# Editing a minibinder against a bacterial PaaI family thioesterase

Let's begin with a phenylalanine. Its ring projects from a helix of our target, a bacterial PaaI family thioesterase, in a site that also offers a tryptophan and a loop bearing an aspartate.

The target: MNEKAPQVDYTALRNFANQVPMYKLIGMEVIDVGPGYSRFRLPFRKELTQPFGVMHGGALASVADSAVAIALWGLLGADKIFTTIEMKINYIAPVGSGEVIAEGKIIHCGRRTAIGDVTVKDQNDRLVAKCLATYIILPAENSSAAPPIWKGNS

The starting 70-residue minibinder: GPLKPLDEAERRAAFNFLPRGIVQPGGDPRELKRQAEEIQARLSLQEPPDVFLRAAAKMLLDQLDARIAQ

Every structure and outcome here was computed, and none was measured.

At the start, the binder's first and third helices gathered around target Phe16, its Arg20 and Gln24 reached target Asp79, and another patch lay against target Trp150. Each design was made from the best design so far, and I'll say whenever edits were kept.

## Design 1: Ala56Gly

The Ala56Gly variant was a stronger predicted binder than the start, and the edit was kept. Alanine, on the third helix, had rested against target Phe16, which glycine only grazed. That lost contact doesn't explain the gain.

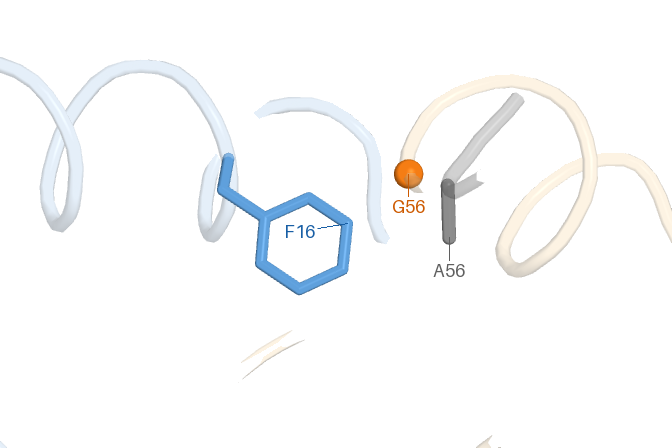
Ala56Gly beside target Phe16, with the old side chain gray, the new orange and target residues blue. Throughout, dashed lines are the polar contacts of just the one model drawn; a bond that most other predictions lack is treated as absent in the text.

## Design 2: Asn16Asp

Consider Asn16Asp. Relative to the best design so far, predicted affinity was lowered. This first-helix asparagine had brushed target Ala140, Glu141 and Ile149. Aspartate made no lasting contact, perhaps because Glu141 repelled its negative charge.

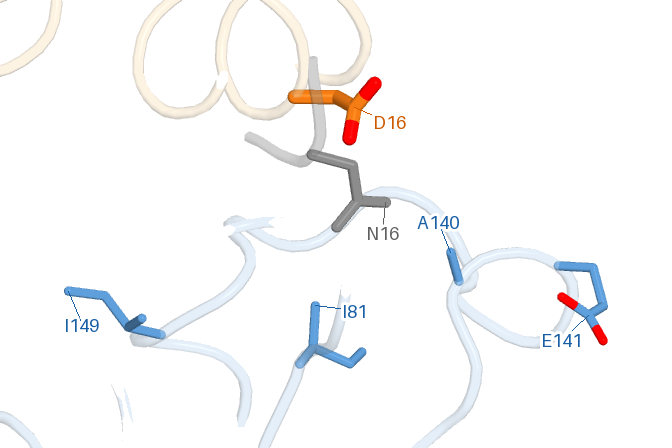
Asn16Asp with target Ala140, Glu141 and Ile149.

## Design 3: Gln24Phe

With Gln24Phe on the binder, modelled affinity decreased sharply. The loop glutamine had hydrogen-bonded to target Asp79 and the backbone of Ala78. A phenyl ring can make neither bond, and the variant could not be reliably placed.

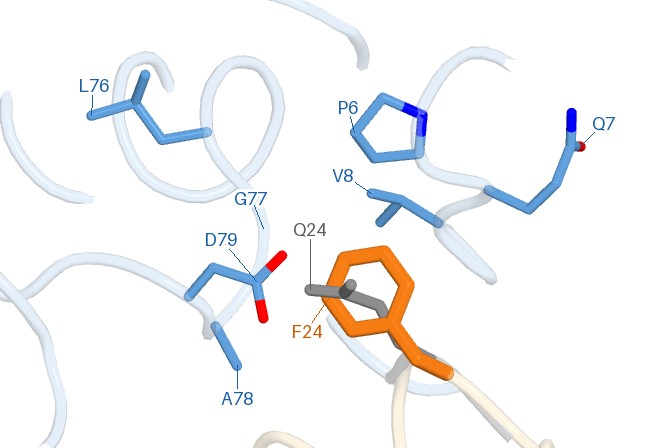
Gln24Phe on the earlier pose, near target Ala78 and Asp79.

## Design 4: Phe15Glu and Gln63Lys

The predicted affinity of the Phe15Glu, Gln63Lys variant came out far behind, with no dependable pose. Binder Phe15 had lacked a steady partner and Gln63 only skimmed target Ala12, so the contacts offer no explanation.

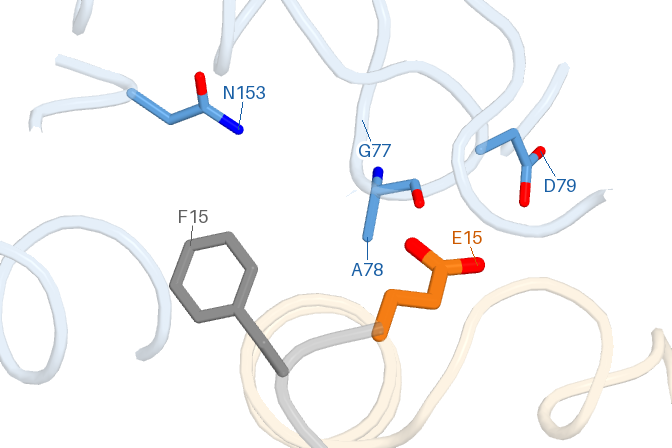
Phe15Glu on the earlier pose, near target Ala78 and Asp79.

## Design 5: Gln24Ala

Gln24Ala yielded a looser predicted binder. Alanine just reached target Gln7 and gave up the hydrogen bonds to Ala78 and Asp79, which suggests that glutamine's length and polar tip were useful.

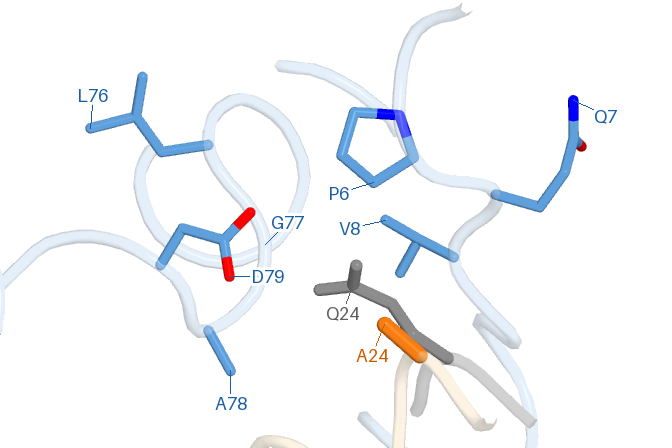
Gln24Ala with target Gln7, Ala78 and Asp79.

## Design 6: Arg20Phe and Ile22Val

Arg20Phe with Ile22Val left the binder's predicted hold far looser and its position uncertain. These first-helix edits removed the charge paired with target Asp79 and shortened the side chain against target Ala12 and Phe16. Either could have mattered.

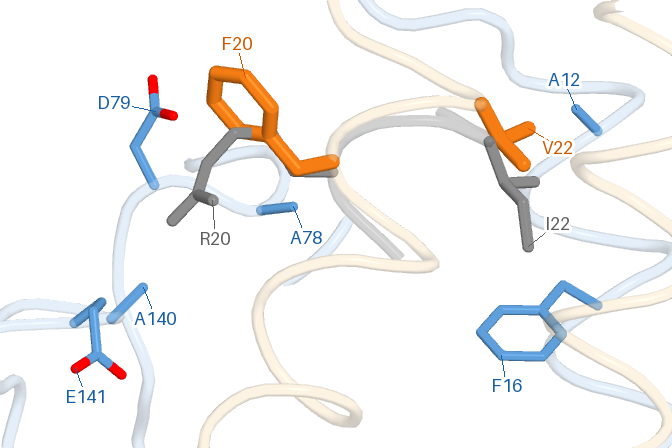
Arg20Phe and Ile22Val on the earlier pose, near target Ala12, Phe16 and Asp79.

## Design 7: Phe15Tyr and Phe52Ile

The Phe15Tyr, Phe52Ile variant was a much weaker predicted binder, with no convincing pose. On the third helix, Phe52 had covered target Phe16, Gln19, Val20 and Pro21. Isoleucine may be too small for that surface, though the tyrosine could share the blame.

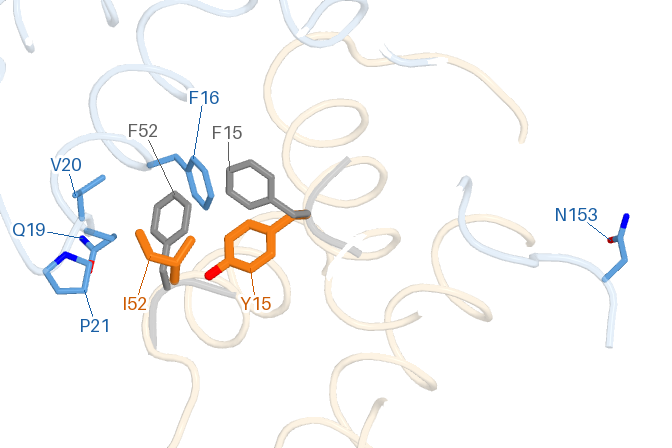
Phe15Tyr and Phe52Ile with target Phe16, Gln19, Val20 and Pro21.

## Design 8: Val23Thr and Gln24Glu

Consider Val23Thr with Gln24Glu. Computed affinity was greatly lowered, and no clear pose emerged. Threonine put a hydroxyl where valine had met target Leu13, while glutamate brought a like charge toward target Asp79. Both were plausible penalties.

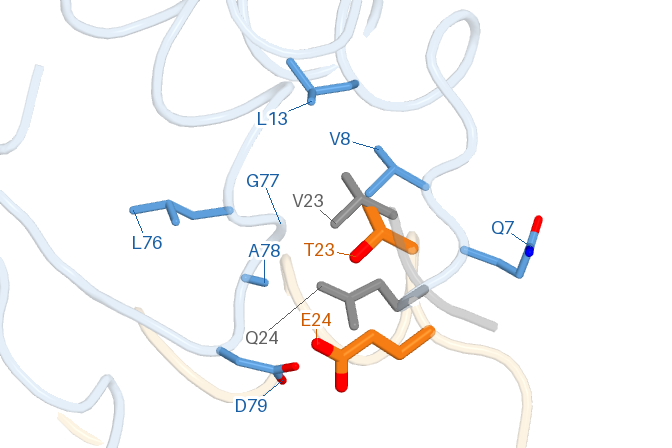
Val23Thr and Gln24Glu on the earlier pose, near target Leu13 and Asp79.

## Design 9: Pro19Phe

With Pro19Phe, predicted affinity increased greatly, and the edit was carried forward. Proline, in the first helix, had lain against target Phe16 alone. The ring also reached target Leu13, Trp73, Gly77 and Ala78, apparently filling a largely nonpolar hollow. Nearby, binder Phe15 settled against target Phe16 and Trp73, and binder Arg20 gained a hydrogen bond to the Ala78 backbone.

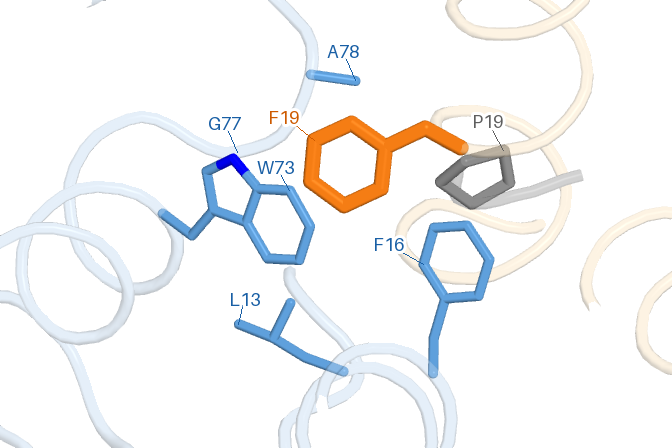
Pro19Phe among target Leu13, Phe16, Trp73, Gly77 and Ala78.

## Design 10: Phe19Tyr and Val51Phe

Set against the new best, the predicted affinity of Phe19Tyr with Val51Phe came out behind. Tyrosine kept the ring's contacts and hydrogen-bonded to the backbone of target Trp73, while binder position 51 still only grazed target Pro21. But the pose shifted, and binder Arg20 and Gln24 lost their bonds to target Ala78, possibly outweighing the new one.

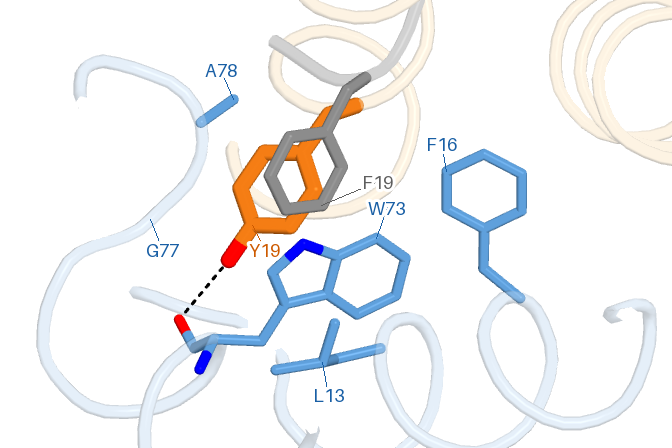
Phe19Tyr with target Phe16, Trp73 and Ala78.

## Design 11: Phe52Tyr

Phe52Tyr yielded a binder predicted to be about equivalent to the best design so far. The ring kept its neighbours, and an added hydrogen bond to the backbone of target Phe16 brought no evident benefit.

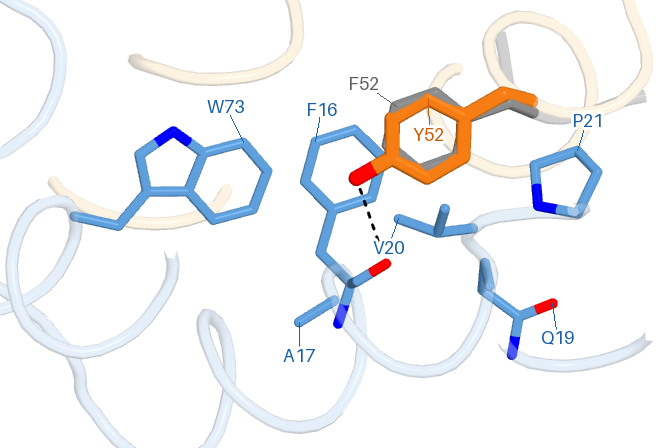
Phe52Tyr with target Phe16, Gln19, Val20 and Pro21.

## Design 12: Arg34Gln

Arg34Gln left the modelled hold about as it was. It removed a second-helix positive charge near target Lys151, while binder Phe15 lost touch with target Trp73. Any repulsion relieved was probably minor or offset.

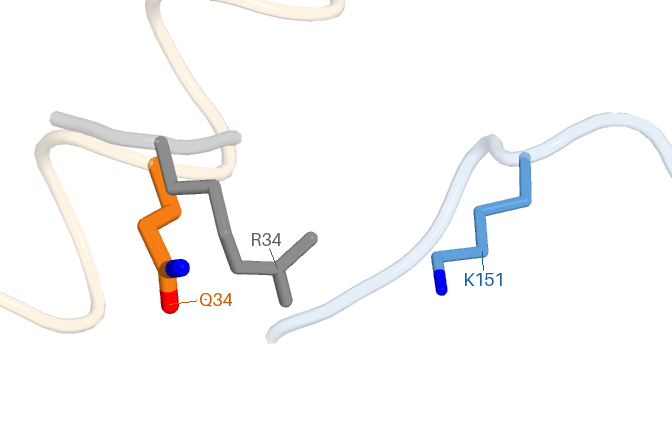
Arg34Gln beside target Lys151.

## Design 13: Phe19Asn and Arg20Lys

The Phe19Asn, Arg20Lys variant was a stronger predicted binder, and both edits were kept. Asparagine covered less surface than the ring, but stayed against target Trp73 and Ala78 and hydrogen-bonded to the tryptophan. Lysine preserved the salt bridge to target Asp79, though not the bond to Ala78. Binder Val23 also gained contact with target Trp73, and Pro25 with target Asp9. The segment may have seated more snugly, but neither edit can take sole credit.

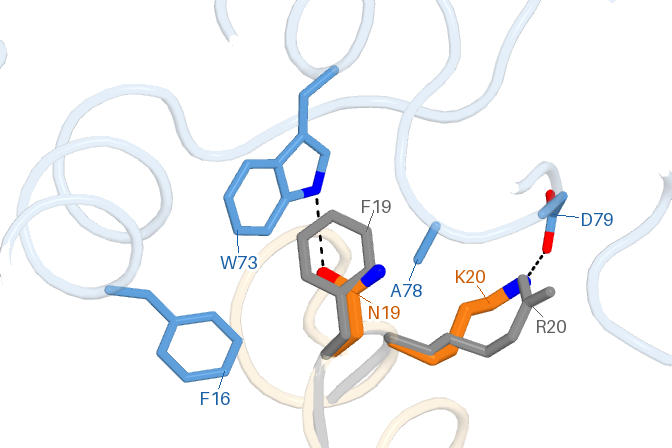
Phe19Asn and Arg20Lys near target Trp73 and Asp79, with the old binder laid onto the new pose.

## Design 14: Asn19Met and Val23Leu

Consider Asn19Met with Val23Leu. Expected affinity was steeply lowered. Methionine still touched target Trp73 but lost the hydrogen bond and the Ala78 contact. Leucine kept the backbone bond to target Asp9 but lost Val8. Binder Phe15 and Pro25 lost contacts too, suggesting a poorer fit overall.

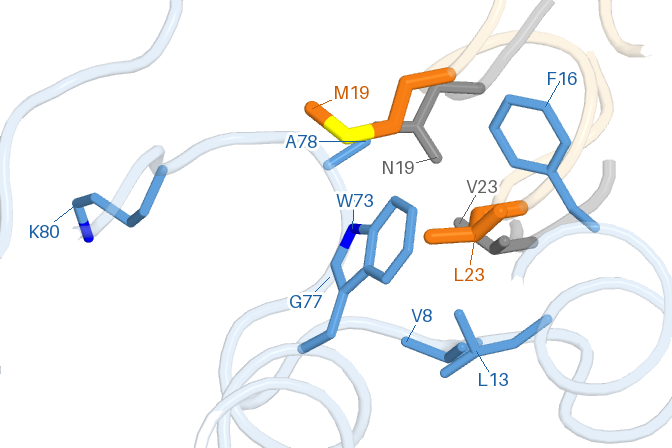
Asn19Met and Val23Leu with target Val8, Leu13 and Trp73.

## Design 15: Ile22Ala and Gln24Leu

With Ile22Ala and Gln24Leu, predicted affinity decreased drastically, leaving the pose in doubt. Alanine lacked the bulk that had met target Ala12 and Phe16, and leucine's side chain could not hydrogen-bond to target Ala78. Both losses may have contributed.

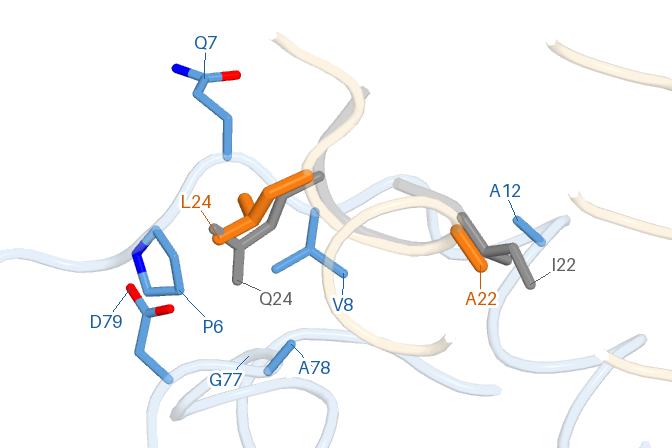
Ile22Ala and Gln24Leu with target Ala12 and Ala78.

## Design 16: Lys20Phe

The computed affinity of the Lys20Phe variant came out far behind, without a trustworthy pose. This time phenylalanine arrived here alone, pointing to the lost salt bridge with target Asp79, or an ill-fitting ring, as the cause.

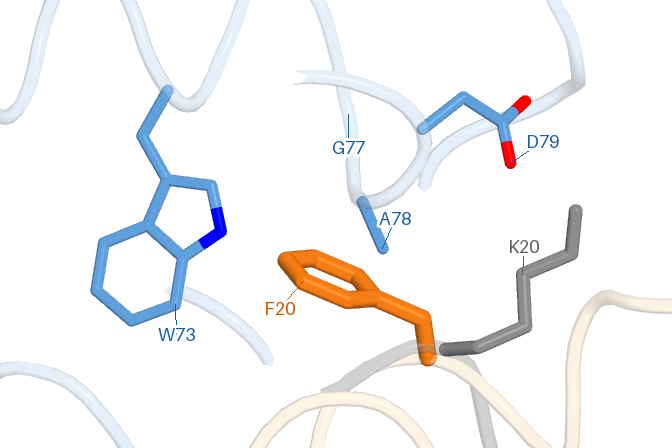
Lys20Phe on the earlier pose, near target Ala78 and Asp79.

## Design 17: Gln63Asn

Gln63Asn yielded a roughly equivalent predicted binder. The shorter third-helix amide lost a glancing contact with target Ala12, which seemingly mattered little, while binder Val23 picked up target Gly77.

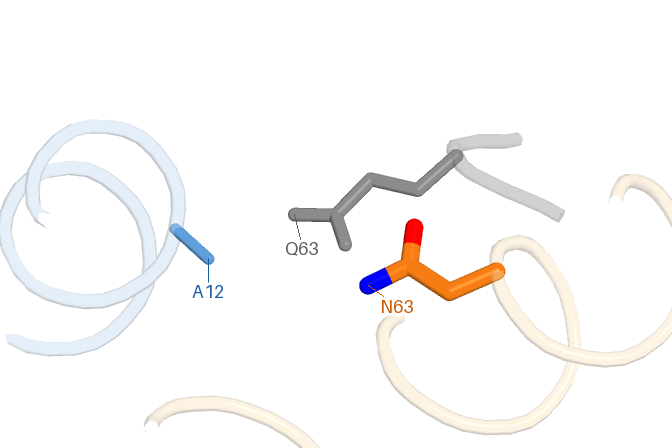
Gln63Asn beside target Ala12.

## Design 18: Gln24Tyr

Gln24Tyr left the predicted hold looser. Tyrosine spread over target Pro6, Val8, Gly77 and Ala78 and bonded to the backbone of Leu76 instead of Ala78. However, binder Lys20 lost its salt bridge, and Asn19 and Val23 each lost some packing, so the ring may have unseated its neighbours.

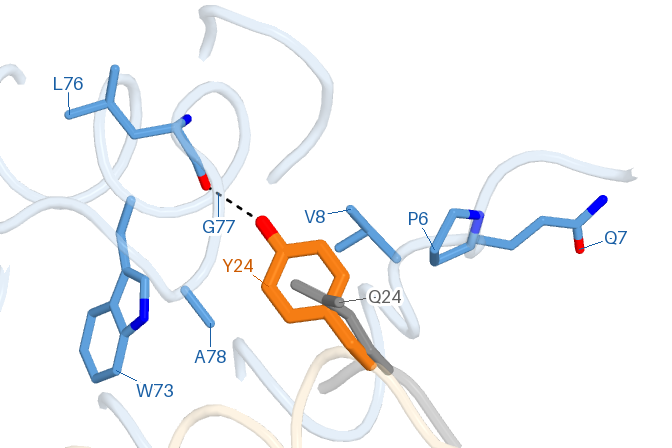
Gln24Tyr with target Pro6, Val8, Leu76 and Ala78.

## Design 19: Phe52Tyr

As a variant of the best design so far, Phe52Tyr was again predicted to be about equally effective. Its hydrogen bond to the backbone of target Phe16 returned, perhaps only repaying the cost of taking the hydroxyl out of water.

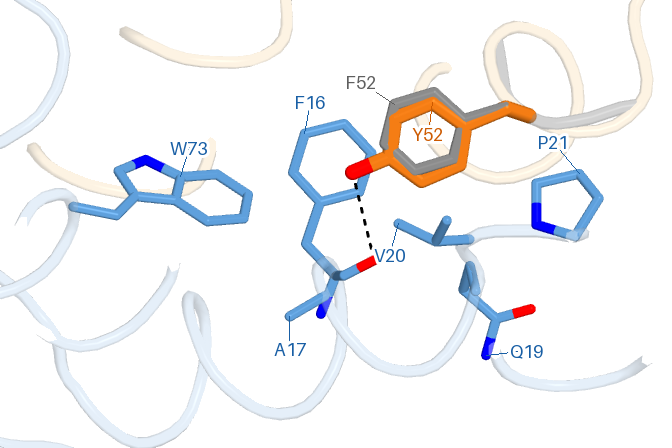
Phe52Tyr near target Phe16 and Pro21, with the old binder laid onto the new pose.

## What this target wants

Design 13 was the best overall, carrying Pro19Asn, Arg20Lys and Ala56Gly. It was predicted to bind far better than the start, through a confidently modelled interface that no longer included target Trp150.

Its sequence: GPLKPLDEAERRAAFNFLNKGIVQPGGDPRELKRQAEEIQARLSLQEPPDVFLRAGAKMLLDQLDARIAQ

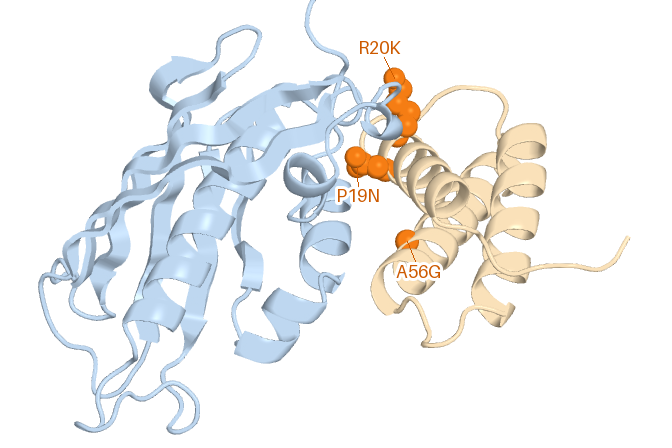
The final complex, with the target pale blue, the binder pale orange and side chains changed from the start as orange spheres.

So what do the predictions favor? Around target Phe16, they favor nonpolar cover, supplied here by binder Phe15, Ile22, Met59 and an aromatic ring at 52, with glycine preferred to alanine at 56. Binder Val23 adds packing against target Val8, Leu13 and Trp73, and a backbone bond to Asp9.

At binder position 19, they favor a good fit against target Trp73 and Ala78: phenylalanine far outdid proline, and asparagine, paired with Lys20, did better still. Facing the target's Asp79 loop, they favor a positive charge at 20 and glutamine at 24, where every design with a replacement fell behind.

They argue against phenylalanine at 20, and against large rings at 24. Designs that shrank 22 or 52, or enlarged 23, also fared badly, though always alongside another edit. Above all, they caution against buying a new contact at the expense of the bonds to target Ala78 and Asp79.